The target is a non-specific serine/threonine protein kinase from Candidatus Hadarchaeia, or possibly one domain of it.

Target sequence: MAQEKGTVGVKVSEDFQEFLRKGEGWKYERLEKDSEMRKVVERVFDASTLLTLYHLINRGTLDRFGGAVSTGKEAHVFRALNPEGEYVAVKIYRVATSDFKNMYRYLVVDPRFRGIHRDRRQVVYAWASREYKNLQRAGEAGVSSPRAIDYEKNVLVMEFMGEEGLPYPRMKDSPPADPERVFRKLLKEVKLLYREAKLVHADLSEYNVLLSPDPILIDFSLGTDVSSPMAEEFLRRDLSNLSNFFRRQGVSVPPLAELLEEVKGEG

Starting binder, a nanobody numbered sequentially along its chain: QLQLVESGGGLVQAGGSLRLSCTASGSIIFMGWFRQGPGKEREFVAVIDWSDGSTYYVDSVKGRFTISRDNAKNTLYLQMNSLKSEDTAVYYCAALGVSDNFLQFYWGKGTRVTVSS

Structure prediction before any mutation:
Amino acid sequence: MAQEKGTVGVKVSEDFQEFLRKGEGWKYERLEKDSEMRKVVERVFDASTLLTLYHLINRGTLDRFGGAVSTGKEAHVFRALNPEGEYVAVKIYRVATSDFKNMYRYLVVDPRFRGIHRDRRQVVYAWASREYKNLQRAGEAGVSSPRAIDYEKNVLVMEFMGEEGLPYPRMKDSPPADPERVFRKLLKEVKLLYREAKLVHADLSEYNVLLSPDPILIDFSLGTDVSSPMAEEFLRRDLSNLSNFFRRQGVSVPPLAELLEEVKGEG
Amino acid sequence: QLQLVESGGGLVQAGGSLRLSCTASGSIIFMGWFRQGPGKEREFVAVIDWSDGSTYYVDSVKGRFTISRDNAKNTLYLQMNSLKSEDTAVYYCAALGVSDNFLQFYWGKGTRVTVSS
Repeated sequence: MAQEKGTVGVKVSEDFQEFLRKGEGWKYERLEKDSEMRKVVERVFDASTLLTLYHLINRGTLDRFGGAVSTGKEAHVFRALNPEGEYVAVKIYRVATSDFKNMYRYLVVDPRFRGIHRDRRQVVYAWASREYKNLQRAGEAGVSSPRAIDYEKNVLVMEFMGEEGLPYPRMKDSPPADPERVFRKLLKEVKLLYREAKLVHADLSEYNVLLSPDPILIDFSLGTDVSSPMAEEFLRRDLSNLSNFFRRQGVSVPPLAELLEEVKGEG
Repeated sequence: QLQLVESGGGLVQAGGSLRLSCTASGSIIFMGWFRQGPGKEREFVAVIDWSDGSTYYVDSVKGRFTISRDNAKNTLYLQMNSLKSEDTAVYYCAALGVSDNFLQFYWGKGTRVTVSS
């Protein structure tokens, strides 16, 4: 038997369990029992979501799900397997309980999504579509981010950012050993995102950066076209969040005005 | 592992009715029916959330088919009324369940429904 207390679906090796006990590496909630997986599914899935998952499985995007990698108010991210046995990430936006008024507000400031109806399902589906499109733009621009694989309705399938089924750690949980280098790489990623992808992340912080040990931007759900009237405000917020984190890490971070000028390329 | 056993298929005349049943051995989150007609891809028919009983149907069967459950018997039903020749198919019971910390679909062997004119 591989494990003393683990479940058997995705095997949890002794080395992995010891890794978790030492408190090193990625910290996340893994589902250890079938009843715990059932509870997560009952909170997240409705019949329409189930049919969407069937369509993705039938067309070869997915095979089966492992445990949740991340949980939140608006969405859950699951580790999954494609038919080739390779890991993918599946993000499922909650239709039944999301704060759709705020979701709508963030959508309509983006010119790409003018005319979206204030229907709960349509708003949630547009959010998943926006993240898919943002990931595509980011990838085409060379930004370090998950590759977009597929989506349908409230379900997004993307690259699993990790090794052997274990996600790379969040910067919040595993601060960089060389924070100056990582800050400069992150600033380069933000610049590339702004200039080449024409996007502002709009939710950037140490919670949405993974380290492999190089930074990877994740959670593009709020990503907004640079032509939005809110784009500069969102960029200021992103840079301010990063500045605060890296100052706490001992980095001599330039004033916000200089960071904005560097990212946007003009005075 | 979750096992599904269907029954209730048969030959019926157009306009007639059949009731399919499917008994599950195991923990269920959703159960439903799919069908595969001659030379066609498997298609969705109906699904029921095992906890709250909410249902969802493909448009072509709305008003004619009714999906229901008996939690005590761990049994799914499909009442098929006003049957048409295009309803001829092998009907498969499907369930979404969890085993060994994996969430996946499980399928029965199917039960044949033939609608004659």

The structures and binding effects described here may be plausible, but all are computed and none is measured.

## Variant 1: Asp49Arg

Q: The binder's Asp49 has no steady contact with the target. Should the Asp49Arg variant be considered a downgrade from the parent sequence?

A: No, it is a predicted upgrade, and the mutation is kept. Arg49 forms a salt bridge with the target's Glu42 and hydrogen bonds to the target backbone at Glu42 and Phe45. The gain may owe as much to removing the aspartate as to these particular bonds.

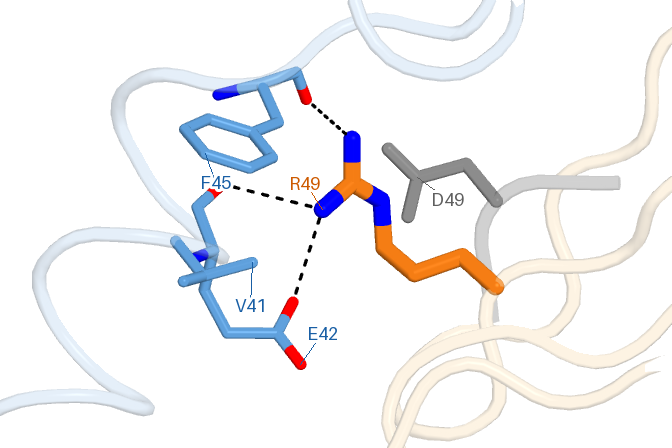
Asp49Arg, with the old side chain in gray, the new one in orange, and target residues Val41, Glu42 and Phe45 in blue. Each close-up shows one of several predicted models, with close polar atoms joined by dashes; the discussion ignores those that don't recur across predictions.

## Variant 2: Phe102Glu

Q: The binder's Phe102 rests against the target's Arg64, Phe65, Gly66 and Leu81. Does Phe102Glu outperform the parent sequence at binding?

A: No, they are predicted to perform alike, and Phe102 stays. Of those partners, glutamate keeps only Gly66. Elsewhere, the binder's Gln104 and Phe105 lose target Arg64 and Tyr54 respectively, while its Phe30 gains target Phe45. The contacts do not explain why so much lost packing is tolerated.

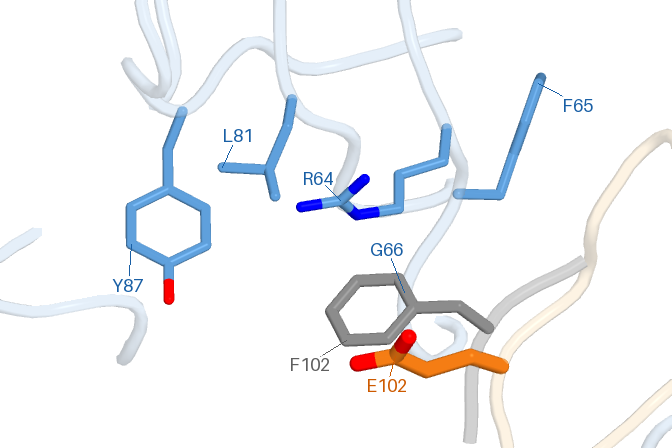
Phe102Glu beside target residues Arg64, Phe65, Gly66, Leu81 and Tyr87.

## Variant 3: Asn101Gly/Phe102Trp

Q: The binder's Asn101 makes a backbone hydrogen bond to target Asp34, and its Phe102 covers target Arg64, Phe65, Gly66 and Leu81. Does Asn101Gly/Phe102Trp hurt binding?

A: No, it is predicted to help, and both mutations join the parent sequence. Gly101 keeps the backbone bond, and Trp102 extends the old packing to target Tyr87. The binder's Phe30 gains target Phe45, while its Phe105 loses target Leu53. The larger ring may fit better, or glycine may relax the loop, but neither mutation is tested alone.

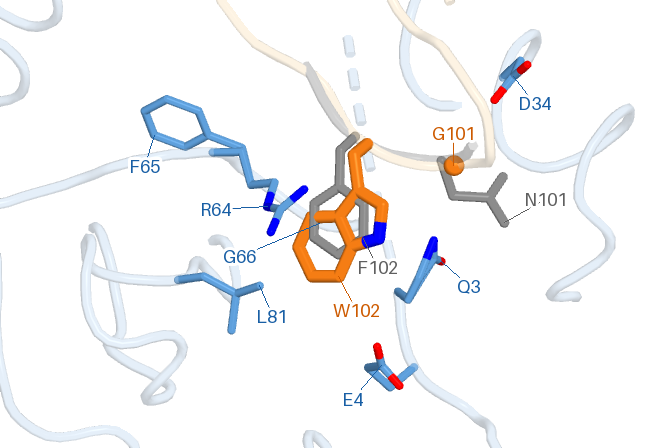
Asn101Gly/Phe102Trp with target residues including Asp34, Arg64, Phe65, Gly66 and Leu81.

## Variant 4: Arg49Glu

Q: The binder's Arg49 pairs with the charge of target Glu42 and bonds to the target backbone at Glu42 and Phe45. Is Arg49Glu a downgrade from the parent sequence?

A: No, it is essentially a lateral move in the predictions, and Arg49 remains. Glu49 gives up those bonds and puts a negative charge near the negative Glu42. That this goes unpunished suggests the salt bridge contributes little.

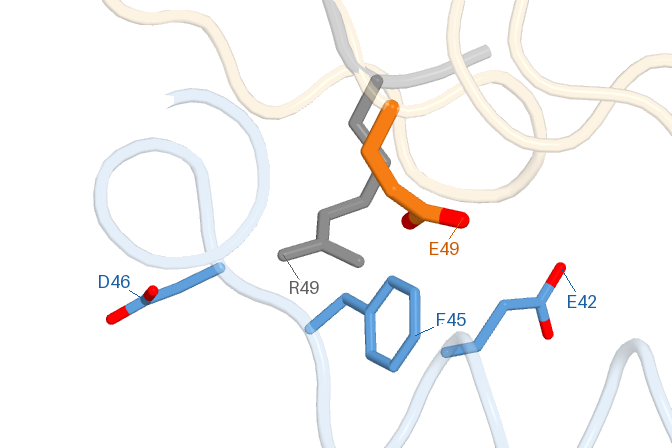
Arg49Glu near target residues Glu42, Phe45 and Asp46.

## Variant 5: Phe30Gly/Val47Thr

Q: The binder's Phe30 lies against target Phe45 and Leu50, while its Val47 only grazes target Ala47. Does Phe30Gly/Val47Thr outperform the parent sequence?

A: No, it is predicted to underperform by a wide margin and is dropped. Gly30 just brushes target Tyr54, and Thr47 has only faint contact with target Ala47 and Tyr54. The binder's Leu96 loses target Leu50, though its Phe105 gains target Leu53. Stripping a ring from a hydrophobic patch is the likely cause, but Val47Thr may contribute.

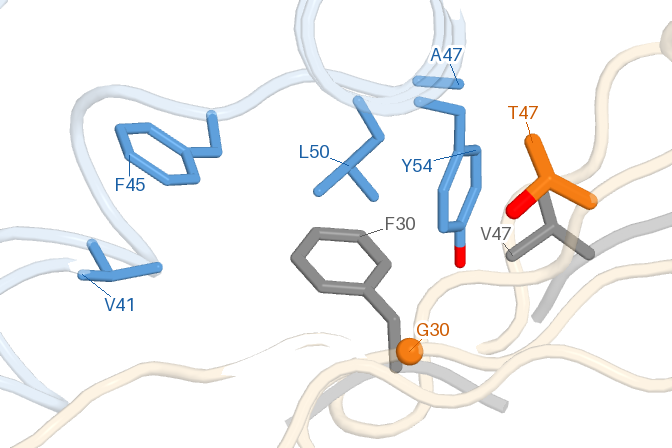
Phe30Gly/Val47Thr with target residues Val41, Phe45, Ala47, Leu50 and Tyr54.

## Variant 6: Asp100Met/Phe105Tyr

Q: The binder's Asp100 hardly reaches target Asp34, and its Phe105 sits against target Tyr54 and Ile57. Does Asp100Met/Phe105Tyr hurt binding?

A: No, predicted binding is essentially unchanged, and neither mutation is kept. Met100 is just as peripheral. Tyr105 holds on to Ile57 and trades the Tyr54 packing for a hydrogen bond to the backbone of target Leu50. The binder's Arg49 loses its bond to target Phe45, and its Leu96 leaves Leu50, so gains and losses may cancel.

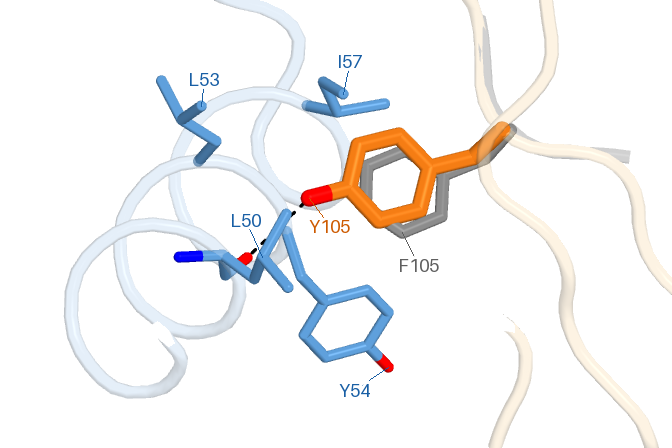
Phe105Tyr among target residues Leu50, Leu53, Tyr54 and Ile57.

## Variant 7: Leu103Ala

Q: The binder's Leu103 nestles against target Val41, Phe45 and Phe65, and shares a backbone-to-backbone hydrogen bond with Phe65. Should Leu103Ala count as a downgrade?

A: No, it is a computed upgrade and is carried forward. Ala103 keeps only the backbone bond. The binder's Trp102 gains target Ala80, while its Leu96 and Phe105 lose target Leu50 and Tyr54 respectively. The contacts offer no clear explanation, though a smaller side chain may let the loop settle with less strain.

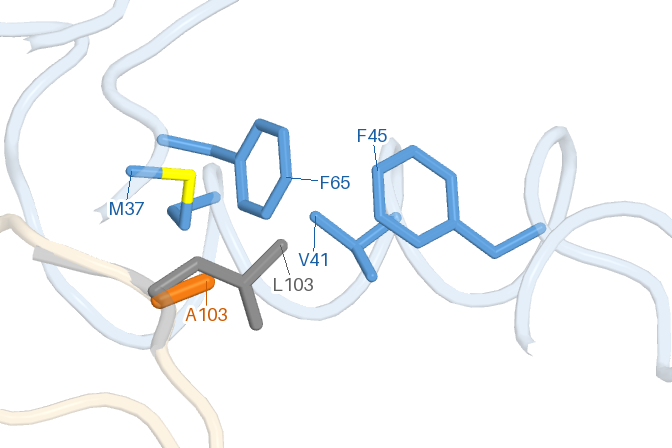
Leu103Ala facing target residues Met37, Val41, Phe45 and Phe65.

## Variant 8: Phe30Ala/Gln104Gly

Q: The binder's Phe30 contacts target Phe45 and Leu50, and its Gln104 lies along target Arg64. Does Phe30Ala/Gln104Gly bind better than the parent sequence?

A: No, it is predicted to bind far worse and is discarded. Ala30 scarcely reaches Leu50, and Gly104 only skims target Asp63 and Arg64. The binder's Ile29 loses target Glu42, although its Phe105 regains target Tyr54. Both truncations remove packing, and glycine may also loosen the loop, so either could be responsible.

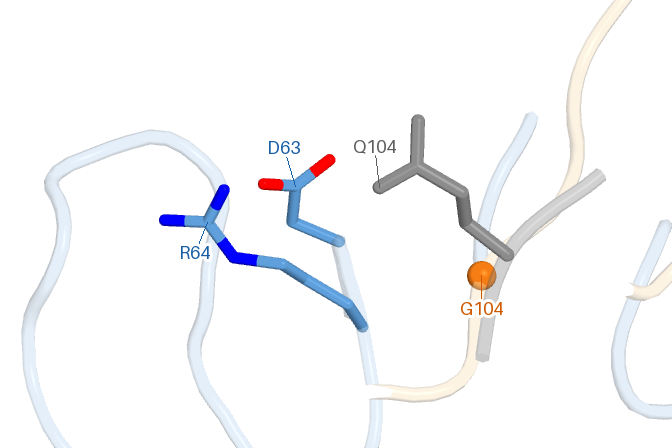
Gln104Gly beside target residues Asp63 and Arg64.

## Variant 9: Gln104Tyr

Q: The binder's Gln104 leans on target Arg64. Does Gln104Tyr hurt binding?

A: Yes, it hurts predicted binding severely, so Gln104 stays. Tyr104 still meets Arg64, and the binder's Phe105 even gains target Leu50, so the contacts do not account for the drop. A rigid, bulky ring may fit this spot less well than flexible glutamine.

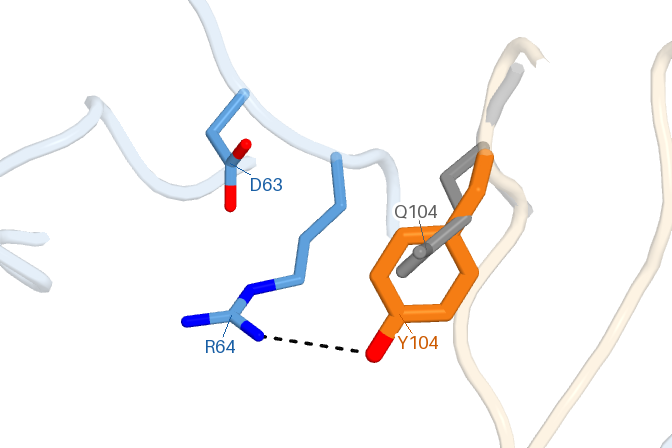
Gln104Tyr beside target residues Asp63 and Arg64.

## Variant 10: Phe30Lys/Arg49Lys

Q: The binder's Phe30 covers target Phe45 and Leu50, and its Arg49 bonds to the backbone of target Glu42. Should we regard Phe30Lys/Arg49Lys as a downgrade?

A: Yes, it is a large predicted downgrade and is not kept. Lys30 leaves the hydrophobic patch, lying against Glu42 and bonding to the target backbone at Glu42 and Phe45. Lys49 touches Glu42 without a hydrogen bond. The binder's Leu96 gains target Val41, and its Phe105 gains Leu50. Since position 49 tolerates even a charge reversal, the lost ring is the likelier cause.

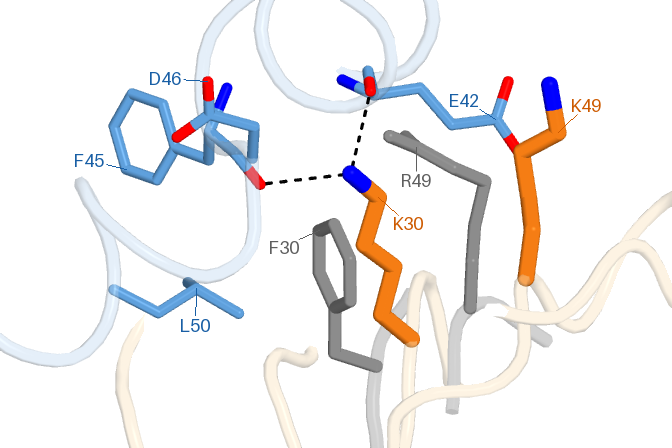
Phe30Lys/Arg49Lys with target residues Glu42, Phe45, Asp46 and Leu50.

## Variant 11: Gly101Tyr

Q: The binder's Gly101 holds target Asp34 through a backbone hydrogen bond. Does Gly101Tyr outperform the parent sequence at binding?

A: No, the two perform alike as modelled, and Gly101 remains. Tyr101 keeps the bond and adds packing against target Leu31, Glu32 and Lys33, while the binder's Leu96 regains target Leu50. This largely charged stretch may offer a ring little reward.

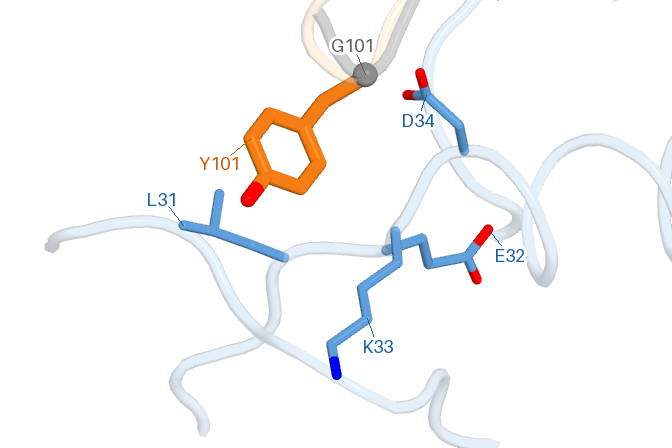
Gly101Tyr along target residues Leu31, Glu32, Lys33 and Asp34.

## Variant 12: Phe30Tyr/Leu96Phe

Q: The binder's Phe30 touches target Phe45 and Leu50, and its Leu96 also touches Phe45. Does Phe30Tyr/Leu96Phe hurt binding?

A: No, it is expected to help, and both mutations are adopted. Tyr30 bonds to the target backbone at Phe45 and Ala47 and rests on target Ala47 and Leu50. Phe96 spans target Phe45, Leu50 and Phe65. The binder's Val98 gains target Arg38 and its Phe105 gains target Leu50 and Tyr54, while its Trp102 loses target Ala80. The pair plausibly fills the hydrophobic patch while adding a polar anchor, though their shares cannot be separated.

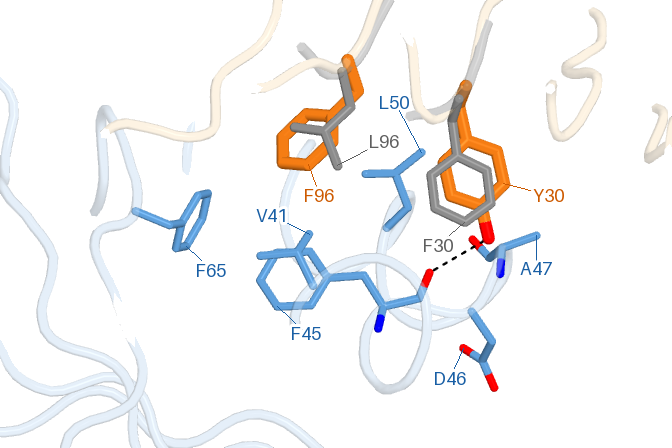
Phe30Tyr/Leu96Phe with target residues including Phe45, Ala47, Leu50 and Phe65.

## Variant 13: Ile29Tyr/Ala103Trp

Q: The binder's Ile29 lies against target Arg38, Val41 and Glu42, and its Ala103 pairs backbones with target Phe65. Is Ile29Tyr/Ala103Trp a downgrade from the parent sequence?

A: Yes, it is a predicted downgrade and is set aside. Tyr29 loses Arg38 but bonds to the target backbone at Val41, Glu42 and Phe45. Trp103 keeps its backbone bond and meets target Met37, Arg38 and Val41, and the binder's Trp102 regains target Ala80. However, the binder's Arg49 and Gly101 lose their hydrogen bonds, and its Val98 loses Arg38. One or both new rings may displace their neighbors.

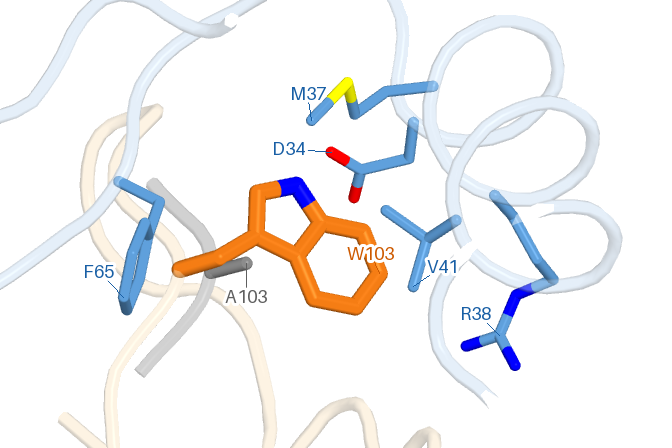
Ala103Trp among target residues Asp34, Met37, Arg38, Val41 and Phe65.

## Variant 14: Ser99Arg

Q: The binder's Ser99 makes only glancing contact with target Asp34. Does Ser99Arg outperform the parent sequence?

A: No, their predicted binding is alike, and Ser99 stays. Arg99 is equally marginal and forms no salt bridge with Asp34, probably because this position lies at the rim of the interface.

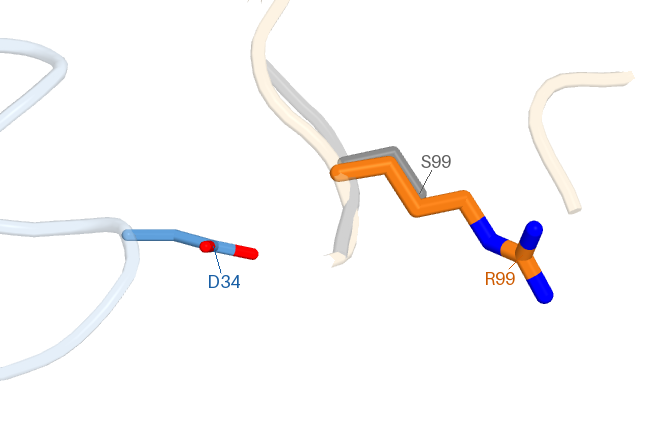
Ser99Arg near target residue Asp34.

## Variant 15: Arg49Asn/Val98Ile

Q: The binder's Arg49 bonds to the backbone of target Glu42, and its Val98 sits on target Asp34, Met37 and Arg38. Does Arg49Asn/Val98Ile hurt binding?

A: No, computed binding is essentially unchanged, and the parent sequence stands. Asn49 has no lasting contact, and Ile98 keeps valine's partners. The binder's Trp102 gains target Ala80, while its Ile29 loses Glu42. The arginine's bond again seems dispensable, and isoleucine is a conservative replacement.

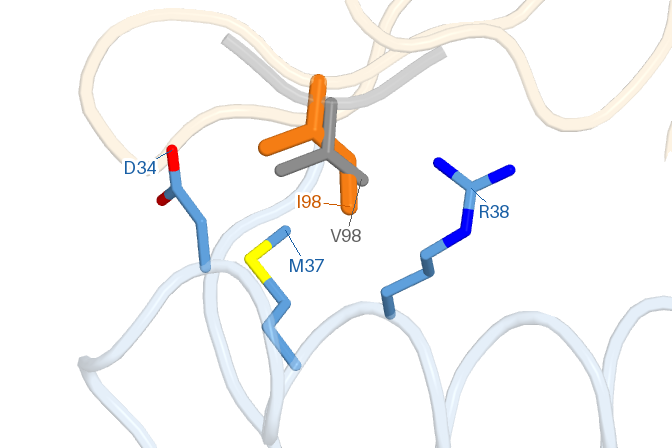
Val98Ile against target residues Asp34, Met37 and Arg38.

## Variant 16: Tyr30Trp

Q: The binder's Tyr30 bonds to the target backbone at Phe45 and Ala47 and touches target Ala47 and Leu50. Should Tyr30Trp be considered a downgrade?

A: No, it is predicted to be a lateral move, and Tyr30 is retained. Trp30 loses the Ala47 bond but keeps the other contacts and adds packing against target Asp46. An aromatic ring here appears to matter more than its exact shape.

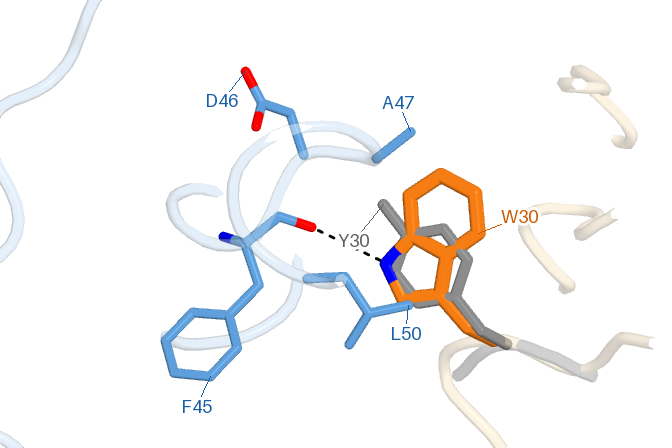
Tyr30Trp with target residues Phe45, Asp46, Ala47 and Leu50.

## What the target wants from a binder

The best design is variant 12, which carries Phe30Tyr/Asp49Arg/Leu96Phe/Asn101Gly/Phe102Trp/Leu103Ala. It is predicted to bind far better than the starting nanobody, and its interface is modelled with confidence.

Final sequence: QLQLVESGGGLVQAGGSLRLSCTASGSIIYMGWFRQGPGKEREFVAVIRWSDGSTYYVDSVKGRFTISRDNAKNTLYLQMNSLKSEDTAVYYCAAFGVSDGWAQFYWGKGTRVTVSS

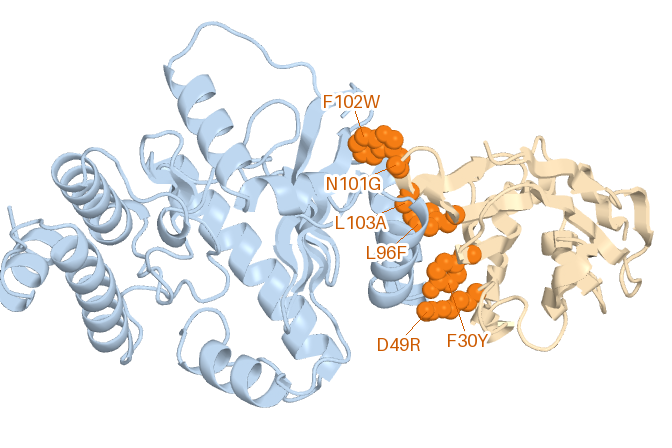
The final complex, with the target in pale blue, the binder in pale orange, and side chains that differ from the start as orange spheres.

The predictions favor aromatic cover for the target's hydrophobic surface. The binder's Tyr30 and Phe96 together cover target Phe45, Ala47, Leu50 and Phe65. Its Phe34, Phe105 and Trp107 gather around target Tyr54, and its Phe44 meets target Leu51. Phenylalanine, tyrosine and tryptophan all serve at binder position 30, whereas every variant without a ring there fares far worse, though each also carries a second mutation.

In the binder's long loop, the predictions favor a small residue at 103, whose backbone pairs with target Phe65, and glutamine at 104 against target Arg64. Trp102 is favored together with Gly101, although a ring at 102 is not shown to be essential. The binder's Ile29 and Val98 supply medium-sized aliphatic contacts along the target helix from Asp34 to Glu42.

Binder positions 99 to 101 tolerate the changes tried, and position 49 does better with arginine than aspartate without appearing to need a positive charge. The predictions argue against removing the ring at 30, placing tyrosine at 104, or putting large rings at 29 and 103 together, even where such mutations add contacts.